# Changes to a minibinder for an archaeal RNA 2',3'-cyclic phosphodiesterase

The target was the RNA 2',3'-cyclic phosphodiesterase of a Candidatus Bathyarchaeota archaeon.

Target sequence: MVRVFVSLDVENDDVSRRASEIQRRMVETKADLKLVDAKILHITLFFIGEIHESMVSRVCETLSRVEGQPVEIEIRGLGAFPTVSQPRVVFAKVGKGAAEVVERAKRVSEALFSIGFKASEEFSPHITLARVRSRLNIDKLVLFIKDNGDILIGETLTSRLRLKKSTLTPKGPVYETLWEKID

Starting binder sequence: QERVSASMVAEAADEGLAALYSGNKKEAEDYVDIMLKLMKEMAKQGNSAESISKARDALEEVIEEVAKKENQ

Here is the predicted structure of the unmutated complex.
Amino acid sequence: MVRVFVSLDVENDDVSRRASEIQRRMVETKADLKLVDAKILHITLFFIGEIHESMVSRVCETLSRVEGQPVEIEIRGLGAFPTVSQPRVVFAKVGKGAAEVVERAKRVSEALFSIGFKASEEFSPHITLARVRSRLNIDKLVLFIKDNGDILIGETLTSRLRLKKSTLTPKGPVYETLWEKID
Amino acid sequence: QERVSASMVAEAADEGLAALYSGNKKEAEDYVDIMLKLMKEMAKQGNSAESISKARDALEEVIEEVAKKENQ
């Protein structure tokens, strides 16, 4: 069994540096955070879950037929799930280019549905920056998120559709690219 | 207002499972709490039954693994 998902990766050094800066400022709130490594930021288009290793080639073949073009995306603003007032996941938003990312996620979902995977119809592009582990200093974190609701983090070209393997380790999930398609 | 998705719940599941495999049961339970709150928001936002079911599958996986660790 392998644990897999489909992503657009953020591979831009300037974006990684700016995201790290924001994460450092987030830590200064003294909230209880687990940060995502800014070098491996991504947008998850579709989470597949565990599949038999024999299914990997079938998934890759199916994904190879998903059409798309390179998309310049604007990474701007902070948000939180489930809500900004109750932050458990803090993320960067996608501004310009979001509609194209949404369309790509829809095509991925339709393609994978055709081979037996549950559909995912609701999608908002987001890039997870941190997870919140407790309510410690949550009020200061909420203010930080609100104060940075429109902060420009950067722009980057997305040109690679990837199937990623998630391996569970004591330090968290570790990702490996199993397959990619260049748009 | 951004939509909460099954993929977000599944990402939290990955973190919870990793915490559990490191022996940090408290951290894994914190991720179960995160997943529950995300799914509550999905319901408020009117997410489809399929999306809710997919998120529930991810949550049940973590709960089952937590239960296995309690028996060891």

All structures and binding outcomes below were computed, and none was measured.

## Design 1: E2M+S7Y+I34L

In the starting binder, the first parent, E2 lay against target F81, F91 and S124 and formed a salt bridge with K93. Binder S7 hydrogen-bonded to the backbone of target F47, and binder I34 rested on target R88. Introduced into the parent, E2M+S7Y+I34L produced a loss in predicted binding.

The binder docked differently, with M2 and Y7 only grazing target P170 and L34 meeting target L168. Removing a salt bridge and a small hydrogen-bonding side chain may have hurt, but the three changes could not be separated here.

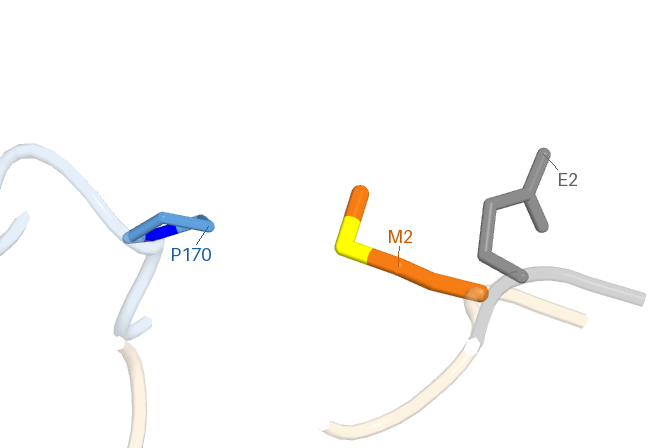
E2M near target P170, with the old binder overlaid on the new pose, the old side chain gray, the new one orange and target residues blue. In every panel, a dashed line is a polar contact in that particular model; the text follows the consensus of the predictions, so the two can differ.

## Design 2: V4L

Binder V4, in the N-terminal loop, touched the ring of target F81. Basically, V4L pushed predicted binding downward.

The binder again moved, and L4 landed on target P170. Both side chains are hydrophobic, so the longer leucine may simply have fitted less well beside F81.

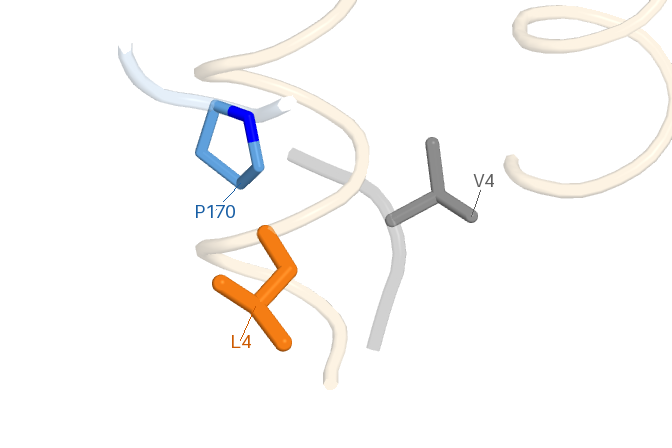
V4L and target P170, with the old binder overlaid on the new pose.

## Design 3: I34V

Binder I34, on helix 2, leaned on target R88. It seemed that I34V, when placed in the parent, was strongly unfavorable to predicted binding.

No reliable docking emerged, so there were no new contacts to read. Valine is one carbon shorter than isoleucine and may have left a gap against R88 or within the binder.

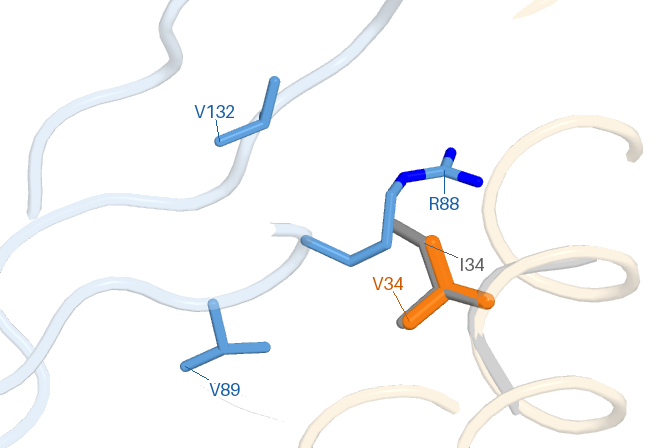
I34V modelled in the parent's pose beside target R88, V89 and V132.

## Design 4: I34L

The same binder isoleucine against target R88 was next replaced by its isomer. Introduced alone into the parent, I34L produced a large loss in predicted binding.

The placement of the binder was again too uncertain to interpret. Since leucine matches isoleucine in size but branches farther out, shape probably mattered as well as bulk. The starting design remained the parent.

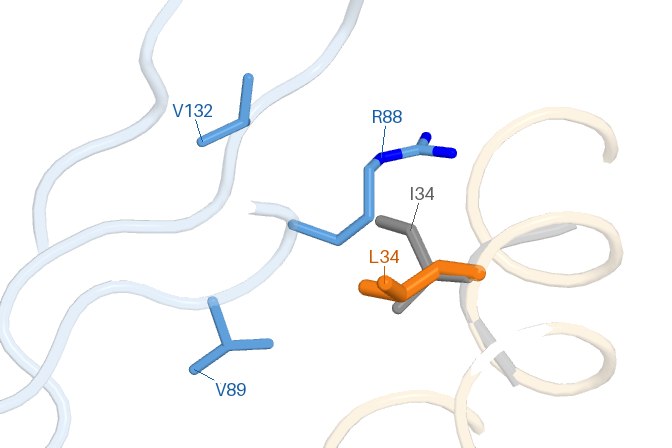
I34L modelled in the parent's pose beside target R88, V89 and V132.

## Design 5: R3I

Binder R3, in the N-terminal loop, made a hydrogen bond to target S124 through its backbone. Basically, R3I pushed predicted binding upward, and this design became the parent.

I3 kept that bond and added packing against target E122 and F123. A nonpolar side chain probably covered this target loop better than the flexible, charged arginine. The gain came even though binder E27 lost its salt bridge to target K34 and binder E41 left target P82.

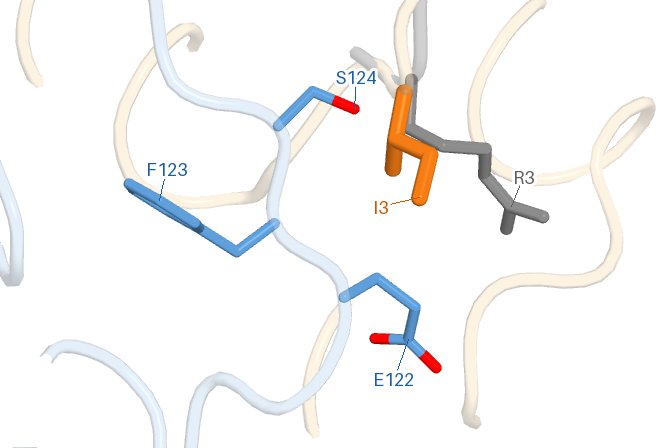
R3I beside target E122, F123 and S124.

## Design 6: L17E+E50I+S53W

Binder L17, on helix 1, touched target L168. On helix 3, binder E50 lay against target K118 and A119 and hydrogen-bonded to the A119 backbone, while binder S53 hydrogen-bonded to K118. The three changes together appeared strongly unfavorable to predicted binding.

In a new docking, E17 paired with target R88, and neither I50 nor W53 held a lasting contact. Exchanging a hydrophobic contact for a charge while making the polar face of helix 3 greasy probably undermined the original fit, although no single change could be blamed.

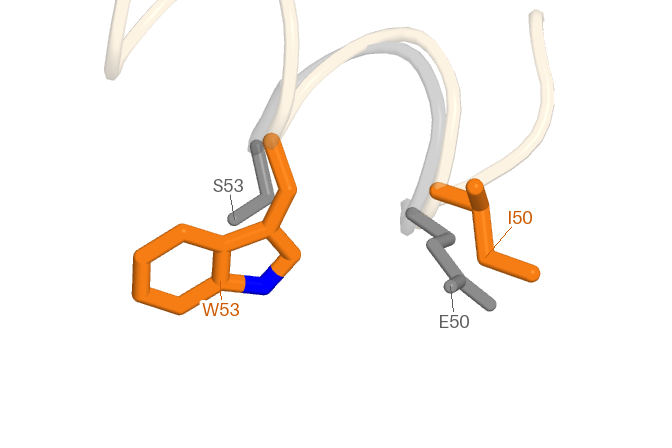
E50I and S53W, with the old binder overlaid on the new pose and no target residue near enough to draw.

## Design 7: I34M

Binder I34 still rested on target R88. Introduced into the parent, I34M produced a gain in predicted binding and was carried forward.

M34 also lay against R88. Elsewhere, binder D30 gained a backbone hydrogen bond to R88, binder S7 packed against target F47 and binder E41 returned to target P82, while binder M8 lost target H126. Long, unbranched methionine could perhaps adapt to a space that isoleucine filled adequately and that valine and leucine fitted poorly.

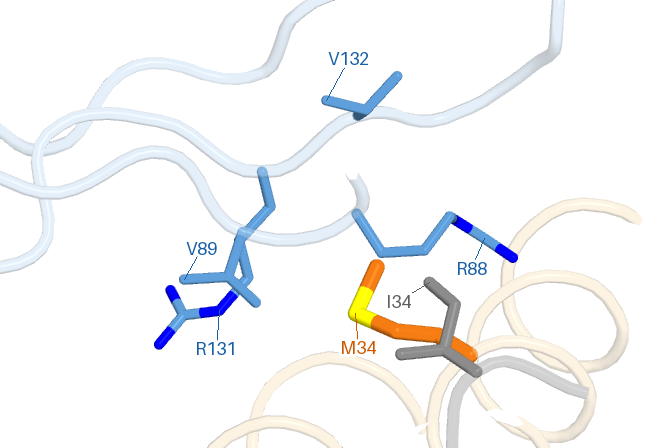
I34M among target R88, V89, R131 and V132.

## Design 8: A18Y

Binder A18, on helix 1, sat against target L168, G172 and P173. Basically, A18Y pushed predicted binding far downward.

Y18 found no stable partner. Binder E2 also lost its packing on target K93, binder I3 its bond to target S124, and binder S7 its packing on target F47. The tyrosine ring was probably too large for a spot where the helix ran close to the target.

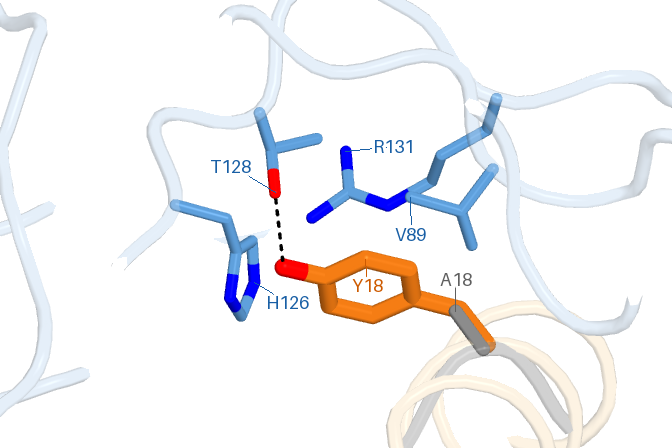
A18Y with target V89, H126, T128 and R131, the old binder overlaid on the new pose.

## Design 9: D30W

Binder D30, on helix 2, made a salt bridge and a backbone hydrogen bond with target R88 and touched target R133. It seemed that D30W, when placed in the parent, was inconsequential for predicted binding, and it was not kept.

W30 spread across target R88, V132, R133, S134 and R135 and hydrogen-bonded to the V132 backbone. Binder E11 also gained a salt bridge to target R131. The broader contact may only have offset the lost polar bonds to R88.

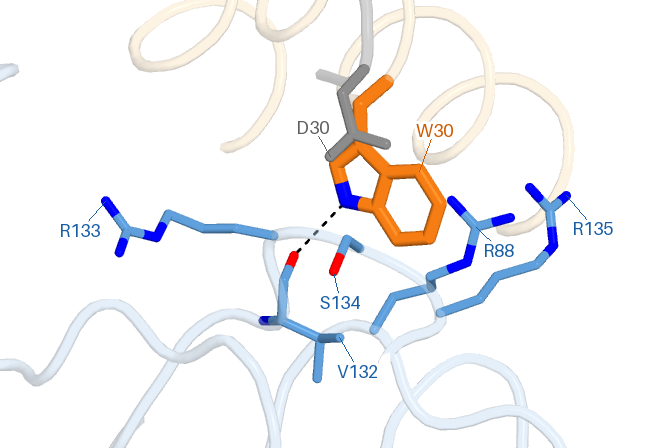
D30W beside target R88, V132, R133, S134 and R135.

## Design 10: E2D+D14L+E61L

Binder E2 lay against target F81, F91, K93 and S124. Binder D14, on helix 1, formed a salt bridge with target R3, hydrogen-bonded to S166 and touched F47 and P173. Binder E61, on helix 3, also paired with target R3, though close to the like charge of target E50. Introduced into the parent, the three changes produced a large loss in predicted binding.

The binder shifted, bringing L14 against target K34, R131 and R133 and leaving D2 and L61 without consistent partners. Removing both acids from target R3 was a plausible cause, but the shortening at position 2 could also have contributed.

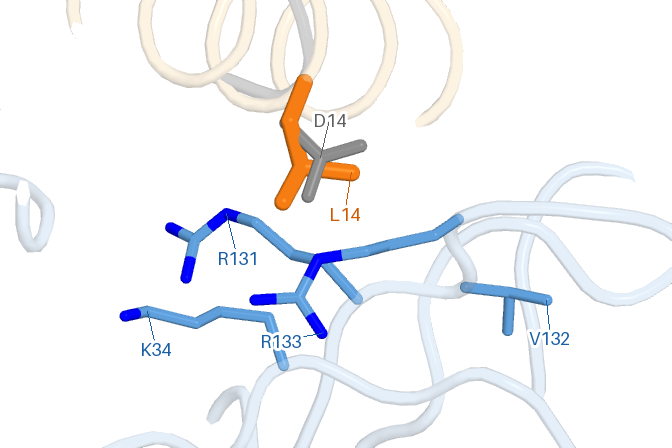
D14L with target K34, R131, V132 and R133, the old binder overlaid on the new pose.

## Design 11: E50V

Binder E50 touched target K118 and A119 and hydrogen-bonded to the A119 backbone. Basically, E50V moved predicted binding nowhere, and the parent stayed.

V50 only brushed those residues, and binder K54 lost contact with target S120. The glutamate's contacts therefore seemed dispensable, which suggested that their loss alone did not explain design 6.

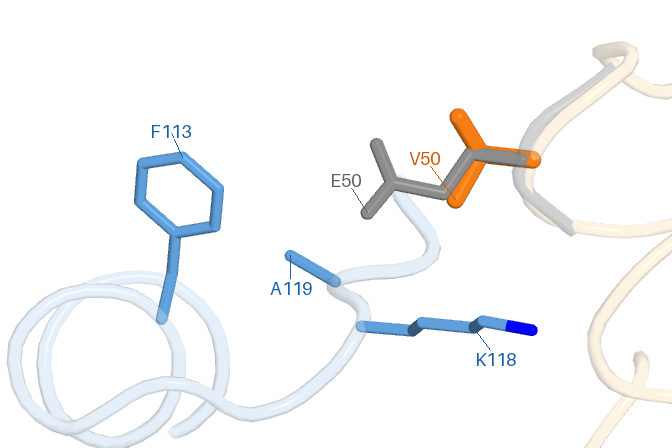
E50V near target F113, K118 and A119.

## Design 12: E11A

Binder E11, on helix 1, hydrogen-bonded to target T44 and lay against T44 and F47. When placed in the parent, E11A appeared strongly unfavorable to predicted binding.

The binder docked another way, with A11 on target L168 and P170. Alanine has neither glutamate's reach nor its hydrogen-bonding group, and this single change suggested that E11 helped anchor helix 1.

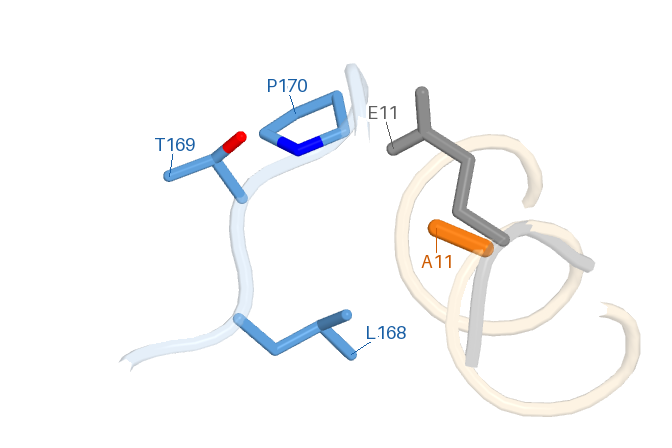
E11A with target L168, T169 and P170, the old binder overlaid on the new pose.

## Design 13: E2G+E50I+D57T

Binder E2 covered target F81, F91, K93 and S124, binder E50 met target K118 and A119, and binder D57, on helix 3, formed a salt bridge with K118. Introduced into the parent, E2G+E50I+D57T produced a large loss in predicted binding.

The docking changed, and none of the new residues kept a dependable contact. Because valine had been tolerated at position 50, the lost E2 side chain and D57 salt bridge were the likelier causes, though neither was tested alone.

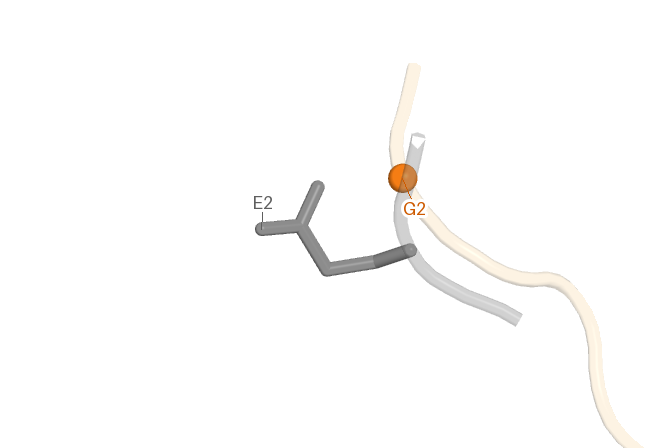
E2G, with the old binder overlaid on the new pose and no target residue near enough to draw.

## Design 14: M8V+A18S+K37E

Binder M8, on helix 1, touched target F81, and binder A18 sat against target L168, G172 and P173. Binder K37, on helix 2, held a positive charge close to target R88. Basically, M8V+A18S+K37E pushed predicted binding upward, and this design became the parent.

V8 stayed on F81, S18 touched only G172, and E37 packed against R88 and formed a salt bridge with it. Binder E11 gained a salt bridge to target R131, while binder D33 lost its bridge to R88 and binder S7 its packing on target F47. Turning repulsion into attraction at R88 was an appealing explanation, but the gain belonged to the three changes together.

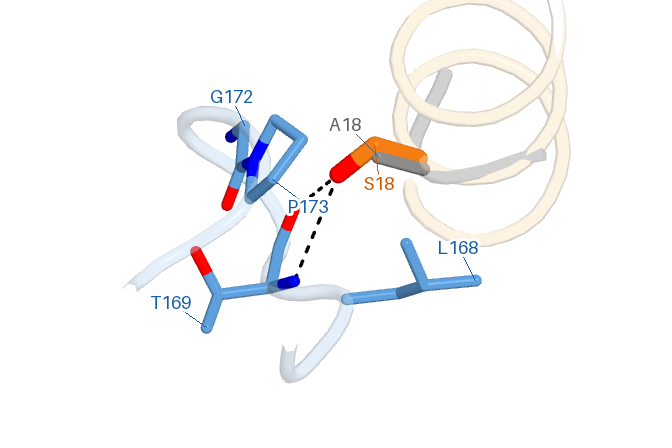
A18S beside target L168, T169, G172 and P173.

## Design 15: E15R

Binder E15, on helix 1, formed salt bridges with target K34 and R131 and lay against R131 and P173. It seemed that E15R, when placed in the parent, made no real difference to predicted binding, and it was not kept.

R15 still packed against R131 and P173, but now faced a like charge in R131, and binder E11 lost its salt bridge to that residue. The contacts did not explain why the reversal cost so little.

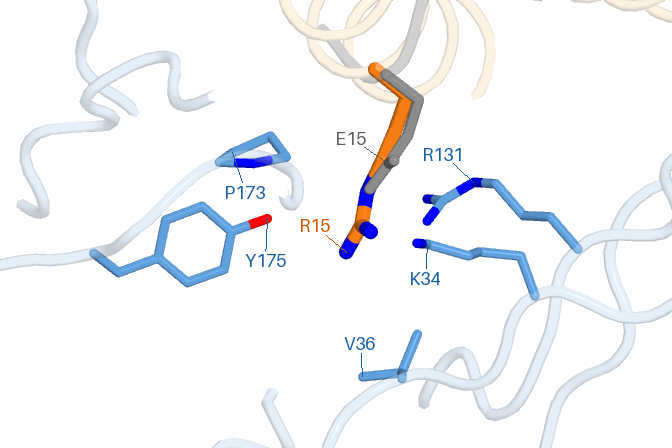
E15R among target K34, V36, R131, P173 and Y175.

## The final design and what the target wants

Design 14 was the best overall, carrying R3I+M8V+A18S+I34M+K37E. Its interface was modelled with confidence, and its predicted binding was far better than the start's.

Final binder sequence: QEIVSASVVAEAADEGLSALYSGNKKEAEDYVDMMLELMKEMAKQGNSAESISKARDALEEVIEEVAKKENQ

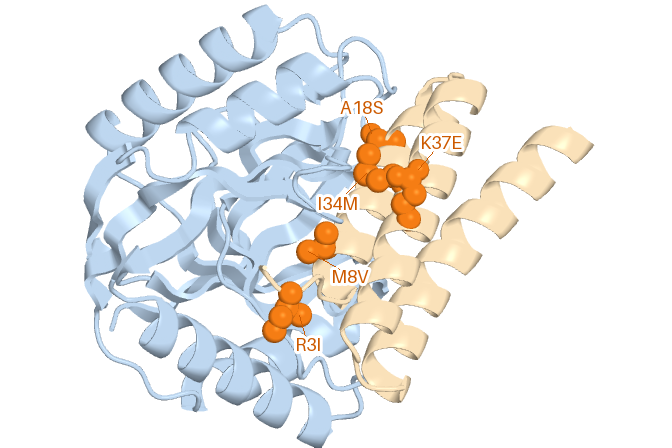
The whole final complex, with the target pale blue, the binder pale orange and side chains that differ from the start as orange spheres.

The predictions favored a hydrophobic N-terminal loop segment, with binder I3 on target E122 and F123 and binder V4, rather than leucine, on target F81. On helix 1, they favored binder E11 reaching target T44 and F47, and a small residue at position 18 beside target G172. On helix 2, methionine was the best residue tried at position 34, against target R88 and R131.

Evidence from combined changes, which was less certain, favored acids facing the target's basic residues: binder E37 at R88, binder D14 and E61 at R3, and binder D57 at K118. It also supported keeping binder E2 across target F81, F91 and K93. Binder positions 15, 30 and 50 each accepted a very different side chain without predicted benefit.

The predictions argued against valine or leucine at binder position 34, a bulky ring at 18, alanine at 11, and replacing several polar contact residues at once with nonpolar ones.